Student: Which surface of this Candidatus Omnitrophota cytotoxin does our antibody Fv cover?

The target: MKNKKVVLSKTYEKAFARLPKEIREAAYEKIAFFLKDPSHPSLRVKKIKGTSYVWEMSVTMNYRITLQIGEDEVILRTTGTHDILRTR

The starting Fv: VH: QVQLQESGPGLVAPSQSLSITCTVSGFSLTSKIINWVRQPPGKGLEWLGMILSSGDTFYNSALKSRLSISKDNSKSQVFLKMNSLHTDDTARYYCARNLFGFLDYWGQGTTVTVSS VL: DIVLTQSPASLSASVGETVTITCRASGNISIMLAWYQQKQGKSPQLLVYYVDNLADGVPSRFSGSGSGTQYSLKINSLQPDDFGSYYCQHDVNFQFTFGGGTKLEIK

Predicted structure:
Amino acid sequence: MKNKKVVLSKTYEKAFARLPKEIREAAYEKIAFFLKDPSHPSLRVKKIKGTSYVWEMSVTMNYRITLQIGEDEVILRTTGTHDILRTR
Amino acid sequence: QVQLQESGPGLVAPSQSLSITCTVSGFSLTSKIINWVRQPPGKGLEWLGMILSSGDTFYNSALKSRLSISKDNSKSQVFLKMNSLHTDDTARYYCARNLFGFLDYWGQGTTVTVSS
Amino acid sequence: DIVLTQSPASLSASVGETVTITCRASGNISIMLAWYQQKQGKSPQLLVYYVDNLADGVPSRFSGSGSGTQYSLKINSLQPDDFGSYYCQHDVNFQFTFGGGTKLEIK
Repeated sequence: MKNKKVVLSKTYEKAFARLPKEIREAAYEKIAFFLKDPSHPSLRVKKIKGTSYVWEMSVTMNYRITLQIGEDEVILRTTGTHDILRTR
Repeated sequence: QVQLQESGPGLVAPSQSLSITCTVSGFSLTSKIINWVRQPPGKGLEWLGMILSSGDTFYNSALKSRLSISKDNSKSQVFLKMNSLHTDDTARYYCARNLFGFLDYWGQGTTVTVSS
Repeated sequence: DIVLTQSPASLSASVGETVTITCRASGNISIMLAWYQQKQGKSPQLLVYYVDNLADGVPSRFSGSGSGTQYSLKINSLQPDDFGSYYCQHDVNFQFTFGGGTKLEIK
């Protein structure tokens, strides 16, 4: 993930602003950690079934971020509780 | 109450190394991120780097080769080291708490003068 | 890295006036913009985060706005305590950048 840019989608921006404060803090650190070590087991990065390009990452036990990983950028698609996996 | 306090050497010679300690209280370094920022006399703010709660670090890309940030969670201390000092490294050095990308609490800063 | 350019570099105004300080980014910084106030001889203090959210204890006469590459801090009805320097900041890609600052002086 070195040299990739993080891009926040409008959907992500809106969803992030609605997170509890403690979850916003955790999400910020998880994104930073993902850029340093994307394969770390604690992140639980995994591809979402039914797509070829959408991944999920754990923020906490109940909260997730969905991502799209491109050649030059990582797009943060949305965030929230486990239910966001239905809308990706 | 959240507090941060910097402690540094005051005067340092060129080519030597700078070491500054940030002592924090009112929160745990195991859950919060600390940034370092400096301000040369009469000039603006320059970000130096940060250390995550995990211990991972990010540095200003222009200064990365000269900087090292570390911490001791049990002592509530964060350390800044800068090597190969120049006179234009003279500045007030701050530590500040990072709240998801923004610096919500700042220390009062410590002035370091680099002079022969 | 994304550069922040503030204007004006300095500004003189009277108590009771309304002023606007601008911050232009060399690339899109999304919602990751903050403003800091620094009074002479003091540490910076967070004023606004996420473009338009006031930090705790900040009076409502301060307001932030903007999107994309253009951002503004507006101060209504200047008070004596508002004079000092103002800095914008982003942390896109975990590379924090401050604007060059705007010095707000009493006329």

Tutor: Mainly a helical face and a neighbouring strand. All structures and binding outcomes here are computed, not measured. Binder residues carry H: or L:, numbered sequentially along each chain; target residues have no prefix.

Student: We begin with L:Asn93 to Trp. The asparagine packs against Lys5 and hydrogen-bonds to Val6's backbone. Is the variant worse than the parent, our best design so far?

Tutor: Yes, predicted binding is far worse. Tryptophan keeps the bond and packs against Val6, Leu8 and Leu76, but the pose shifts and H:Ser53 loses its backbone bond to Glu29. The bulk probably displaces the binder.

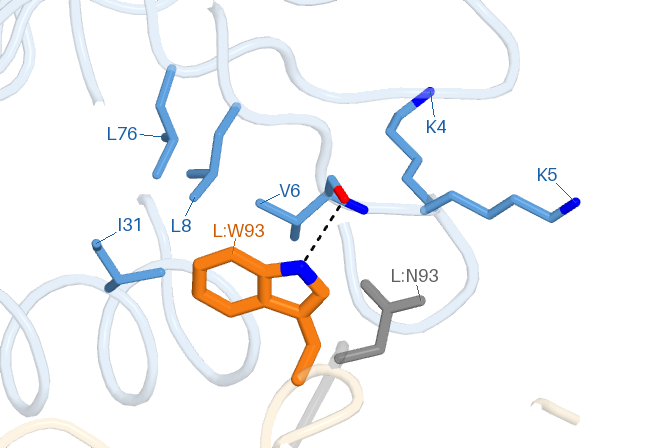
L:Asn93 to Trp near Lys5, Val6 and Leu8, with the old side chain gray, the new orange and target residues blue. Here and below, any dashes link polar atoms that lie close in one sampled model; the description keeps to bonds found in a majority of the models.

Student: H:Leu99 rests against Glu25. What follows from changing it to Met?

Tutor: Predicted binding becomes much weaker. Methionine only grazes Lys21; branched leucine may fit better.

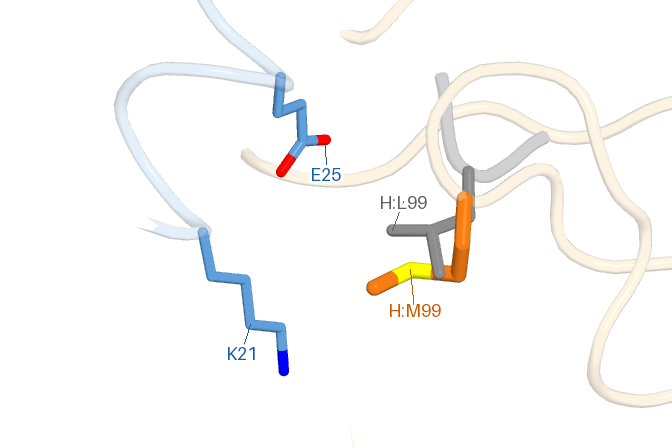
H:Leu99 to Met, with Lys21 and Glu25.

Student: H:Ser53 hydrogen-bonds to Glu29 through backbone and side chain. Would Thr compromise the hold?

Tutor: Unlikely; the modelled hold stays about the same. Threonine preserves both bonds, and its added packing brings no clear gain.

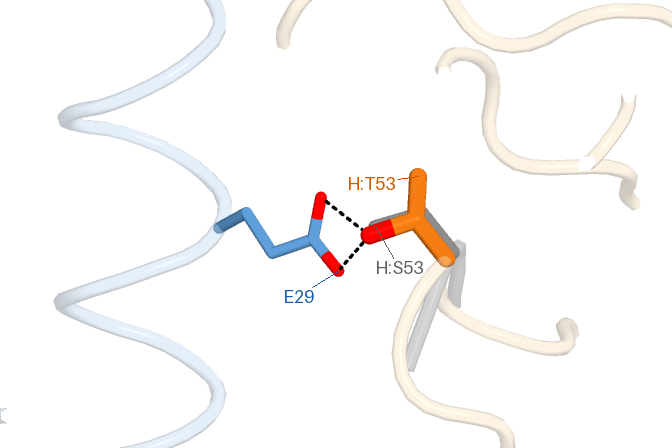
H:Ser53 to Thr, with Glu29.

Student: Summarise the effect of H:Ser53 to Tyr, at that same Glu29 contact.

Tutor: Greatly reduced predicted binding, with no reliable pose. The site probably accommodates only small side chains.

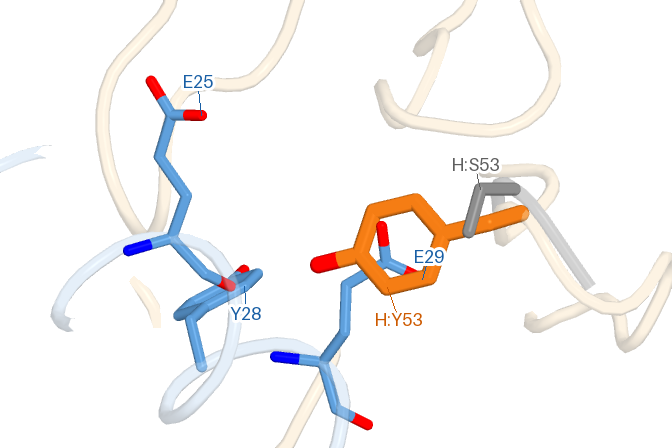
H:Ser53 to Tyr, overlaid on the parent's pose near Glu25, Tyr28 and Glu29.

Student: H:Ser31 skims Glu29, and H:Leu99 meets Glu25. Does combining H:Ser31 to Leu with H:Leu99 to Tyr hurt?

Tutor: Yes, badly, in the prediction. No trustworthy pose emerges. Losing leucine 99 again is suspect, but either substitution could be responsible.

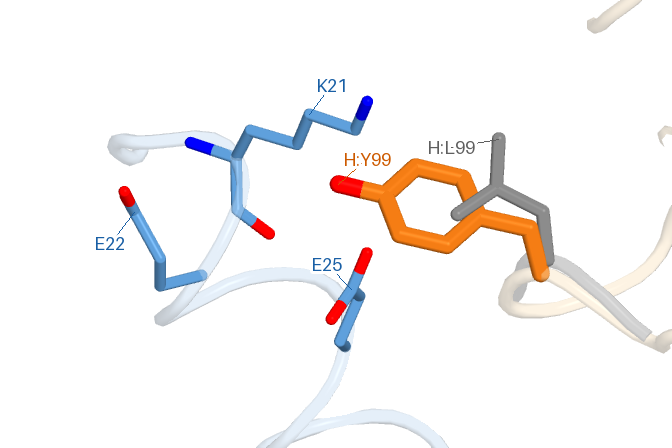
H:Leu99 to Tyr, overlaid on the parent's pose near Lys21, Glu22 and Glu25.

Student: H:Asp56 hardly reaches Phe33. Is the binder worse with Tyr there?

Tutor: No, it is predicted to bind better, and becomes the parent. Tyrosine packs against Phe33 and Lys36 and hydrogen-bonds to Asp37, while H:Ser54 gains a backbone bond to Glu29. The ring probably covers unused surface, with a hydroxyl that suits Asp37 better than another acid does.

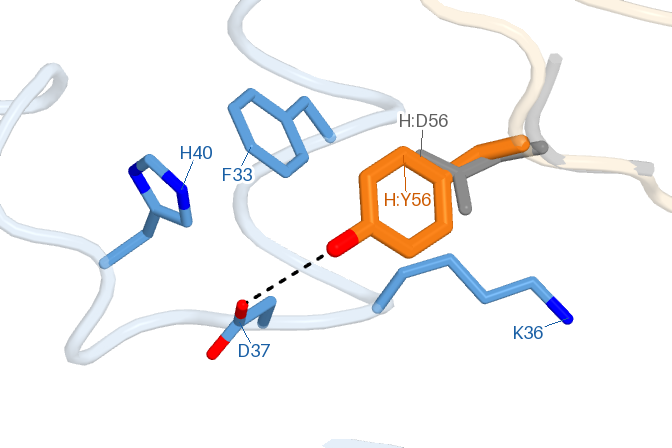
H:Asp56 to Tyr, with Phe33, Lys36 and Asp37.

Student: L:Ile31 packs against Glu13. What is the consequence of Arg?

Tutor: Predicted binding strengthens, so we keep it. Yet arginine only brushes Glu13. Charge attraction may help, but the contacts don't explain the gain.

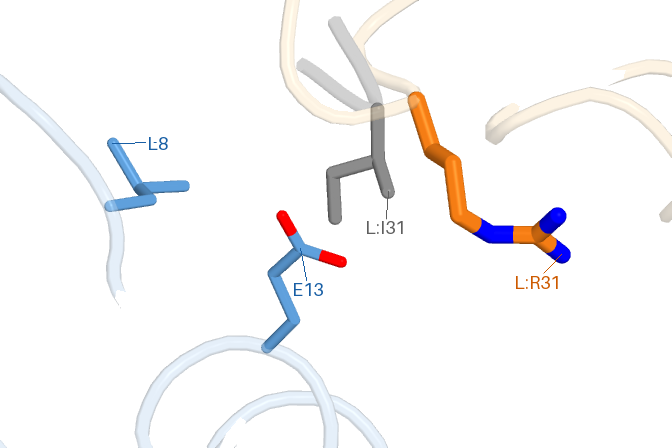
L:Ile31 to Arg, with Leu8 and Glu13.

Student: Neither H:Phe102 nor L:Asn53 steadily touches the target. Would H:Phe102 to Ala plus L:Asn53 to Glu compromise the hold?

Tutor: Unlikely; the modelled hold tightens, and both carry forward. L:Glu53 forms a salt bridge with Arg24, while H:Ala102 makes no steady contact. L:Met32 gains packing against Tyr28, and H:Asn98 loses its bond there. The bridge plausibly helps, though neither substitution is tested alone.

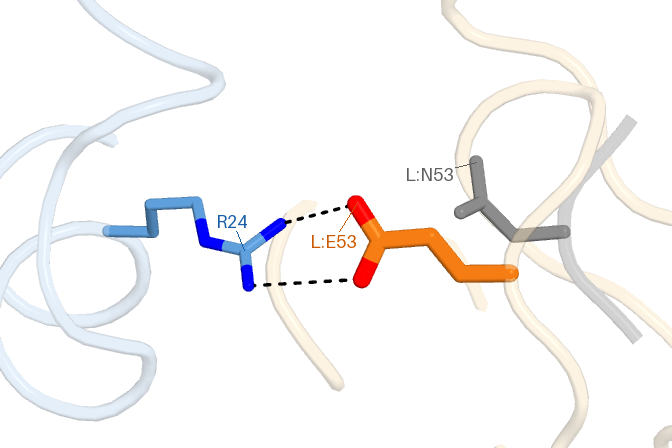
L:Asn53 to Glu, with Arg24.

Student: H:Asn98 now only skims Glu25 and Tyr28. Sum up changing it to Asp.

Tutor: Essentially unaltered predicted binding, so the parent stays. Aspartate is equally peripheral, which may explain the tolerance, although H:Ser54 loses its Glu29 bond.

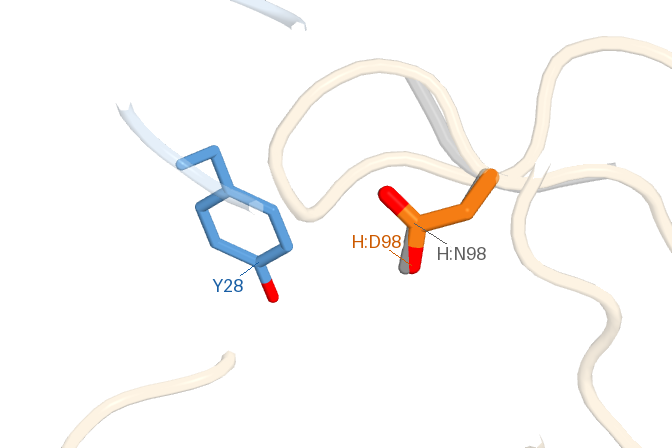
H:Asn98 to Asp, with Tyr28.

Student: H:Leu52 lies against Ala32 and Phe33. Does Thr hurt?

Tutor: No, predicted binding is essentially unchanged. Threonine only grazes Glu29 and Ala32, and the H:Ser54 bond goes again, so both it and leucine's packing seem dispensable.

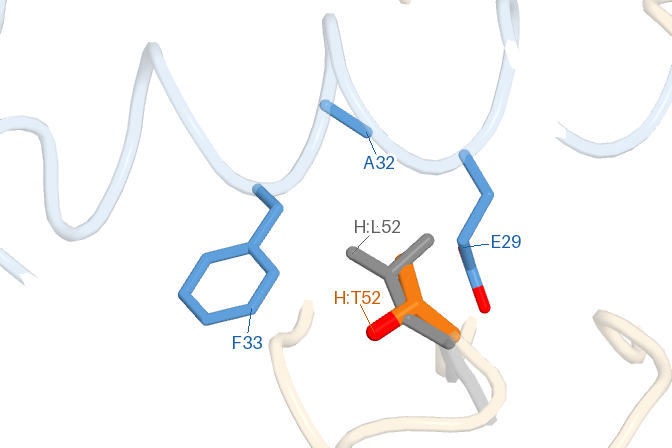
H:Leu52 to Thr, with Glu29, Ala32 and Phe33.

Student: L:Phe94 packs against Tyr28, Ile31, Ala32 and Leu35; H:Asn98 skims Glu25 and Tyr28. Is L:Phe94 to Thr with H:Asn98 to Ser worse than the parent?

Tutor: Yes, far worse by prediction. Serine stays peripheral and threonine just reaches Leu35. H:Phe100 gains a backbone bond to Glu25, but H:Lys32 and H:Leu99 lose their hold on that residue, and L:Asn93 leaves Lys5. Uncovering the hydrophobic patch is the likelier cause, though it isn't isolated.

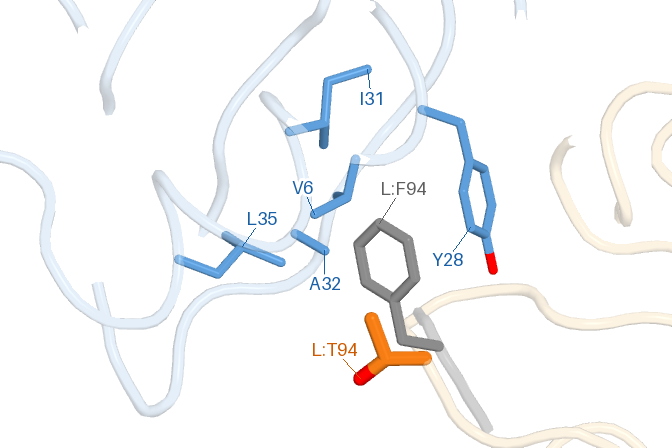
L:Phe94 to Thr, with Tyr28, Ile31, Ala32 and Leu35.

Student: H:Lys32 forms a salt bridge with Glu25, and H:Tyr56 engages Phe33, Lys36 and Asp37. What comes of H:Lys32 to Glu with H:Tyr56 to Lys?

Tutor: Predicted binding weakens. In a different pose, H:Glu32 hydrogen-bonds to Asn3 and H:Lys56 grazes Asp72. Repulsion from Glu25, loss of the ring, or both could be responsible.

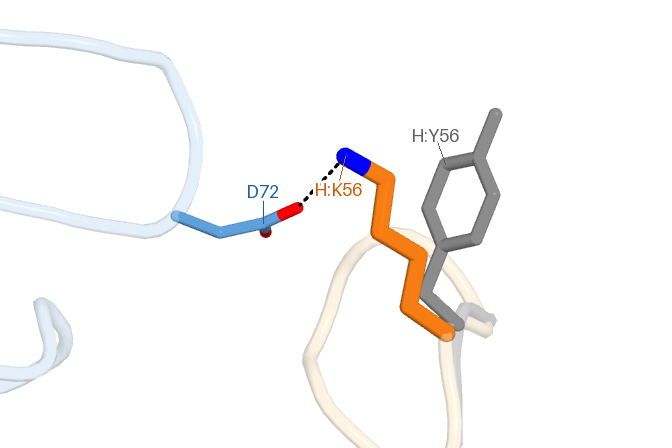
H:Tyr56 to Lys near Asp72, with the parent overlaid on the new pose.

Student: H:Ser53 still bonds twice to Glu29. Would Thr compromise this newer parent's hold?

Tutor: Unlikely; the computed hold is again similar. Both bonds survive, and the extra methyl's packing apparently adds little.

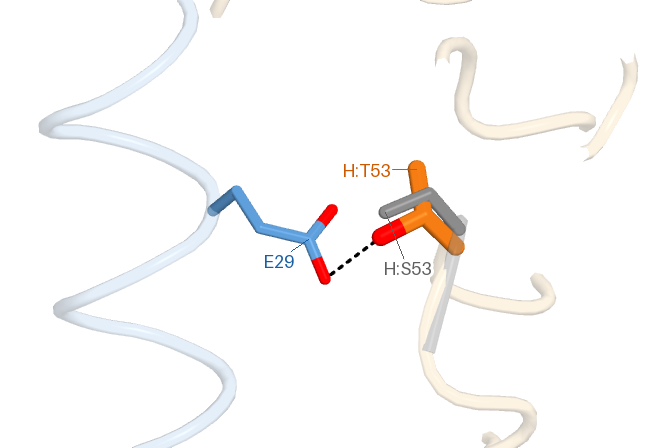
H:Ser53 to Thr in the newer parent, with Glu29.

Student: H:Met50 makes glancing contact with Tyr28. Summarise the Trp variant.

Tutor: Predicted binding is about unaltered. Tryptophan packs against Tyr28 and Ala32, but H:Ser54 loses its Glu29 bond. More contact need not mean a better design.

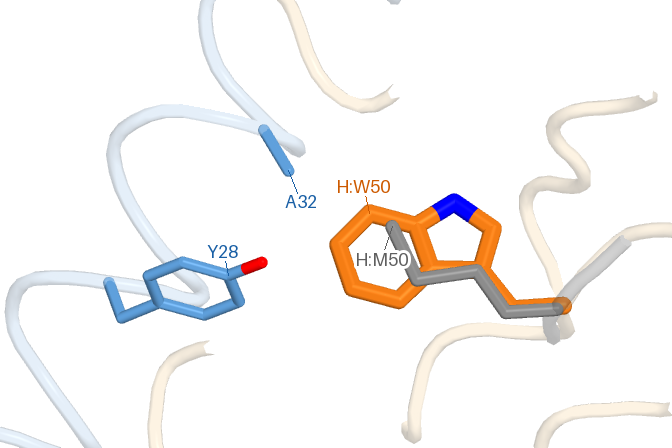
H:Met50 to Trp, with Tyr28 and Ala32.

Student: H:Phe58 sits against Ala32 and Lys36. Does Tyr hurt?

Tutor: No, predicted binding hardly changes. The packing persists and the hydroxyl bonds to Ala32's backbone, perhaps merely replacing a bond to water.

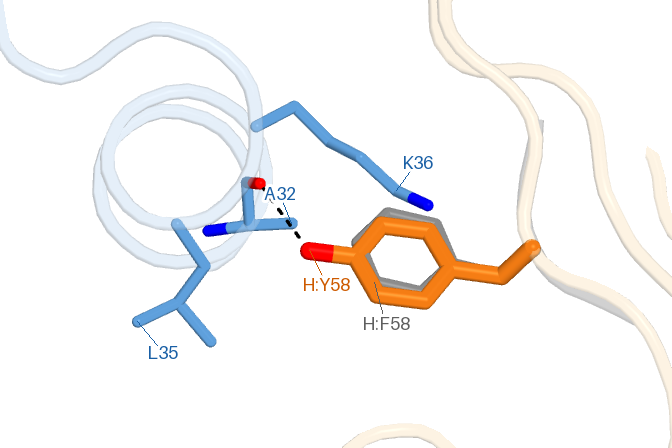
H:Phe58 to Tyr, with Ala32, Leu35 and Lys36.

Student: Which design comes out best?

Tutor: The one carrying H:Tyr56, H:Ala102, L:Arg31 and L:Glu53. It is predicted to bind far better than the start, with a confidently modelled interface.

Its sequence: VH: QVQLQESGPGLVAPSQSLSITCTVSGFSLTSKIINWVRQPPGKGLEWLGMILSSGYTFYNSALKSRLSISKDNSKSQVFLKMNSLHTDDTARYYCARNLFGALDYWGQGTTVTVSS VL: DIVLTQSPASLSASVGETVTITCRASGNISRMLAWYQQKQGKSPQLLVYYVDELADGVPSRFSGSGSGTQYSLKINSLQPDDFGSYYCQHDVNFQFTFGGGTKLEIK

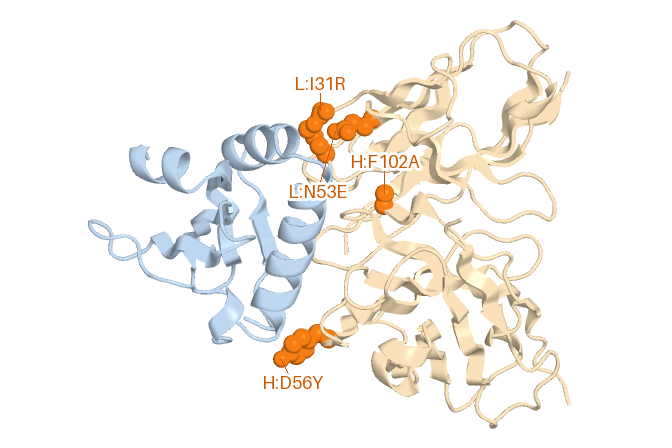
The final complex, target pale blue and binder pale orange, with substituted side chains as orange spheres.

Student: So what does this target want from a binder?

Tutor: The predictions favor aromatic cover for its helical face: L:Phe94 and H:Phe100 around Tyr28, H:Tyr56 across Phe33, Lys36 and Asp37, and Phe or Tyr at H:58. Glu25 is best met by H:Leu99, and Glu29 by a small hydroxyl residue at H:53. Complementary charges also appear favored, with H:Lys32 at Glu25, L:Glu53 at Arg24 and, more loosely, L:Arg31 near Glu13, though the evidence for the two salt bridges comes from paired substitutions.

H:50, H:52 and H:98 tolerate the single substitutions tried, without gain. Avoid bulky rings at H:53 and L:93 and methionine at H:99, and be wary of shrinking L:Phe94 or reversing the charge at H:32.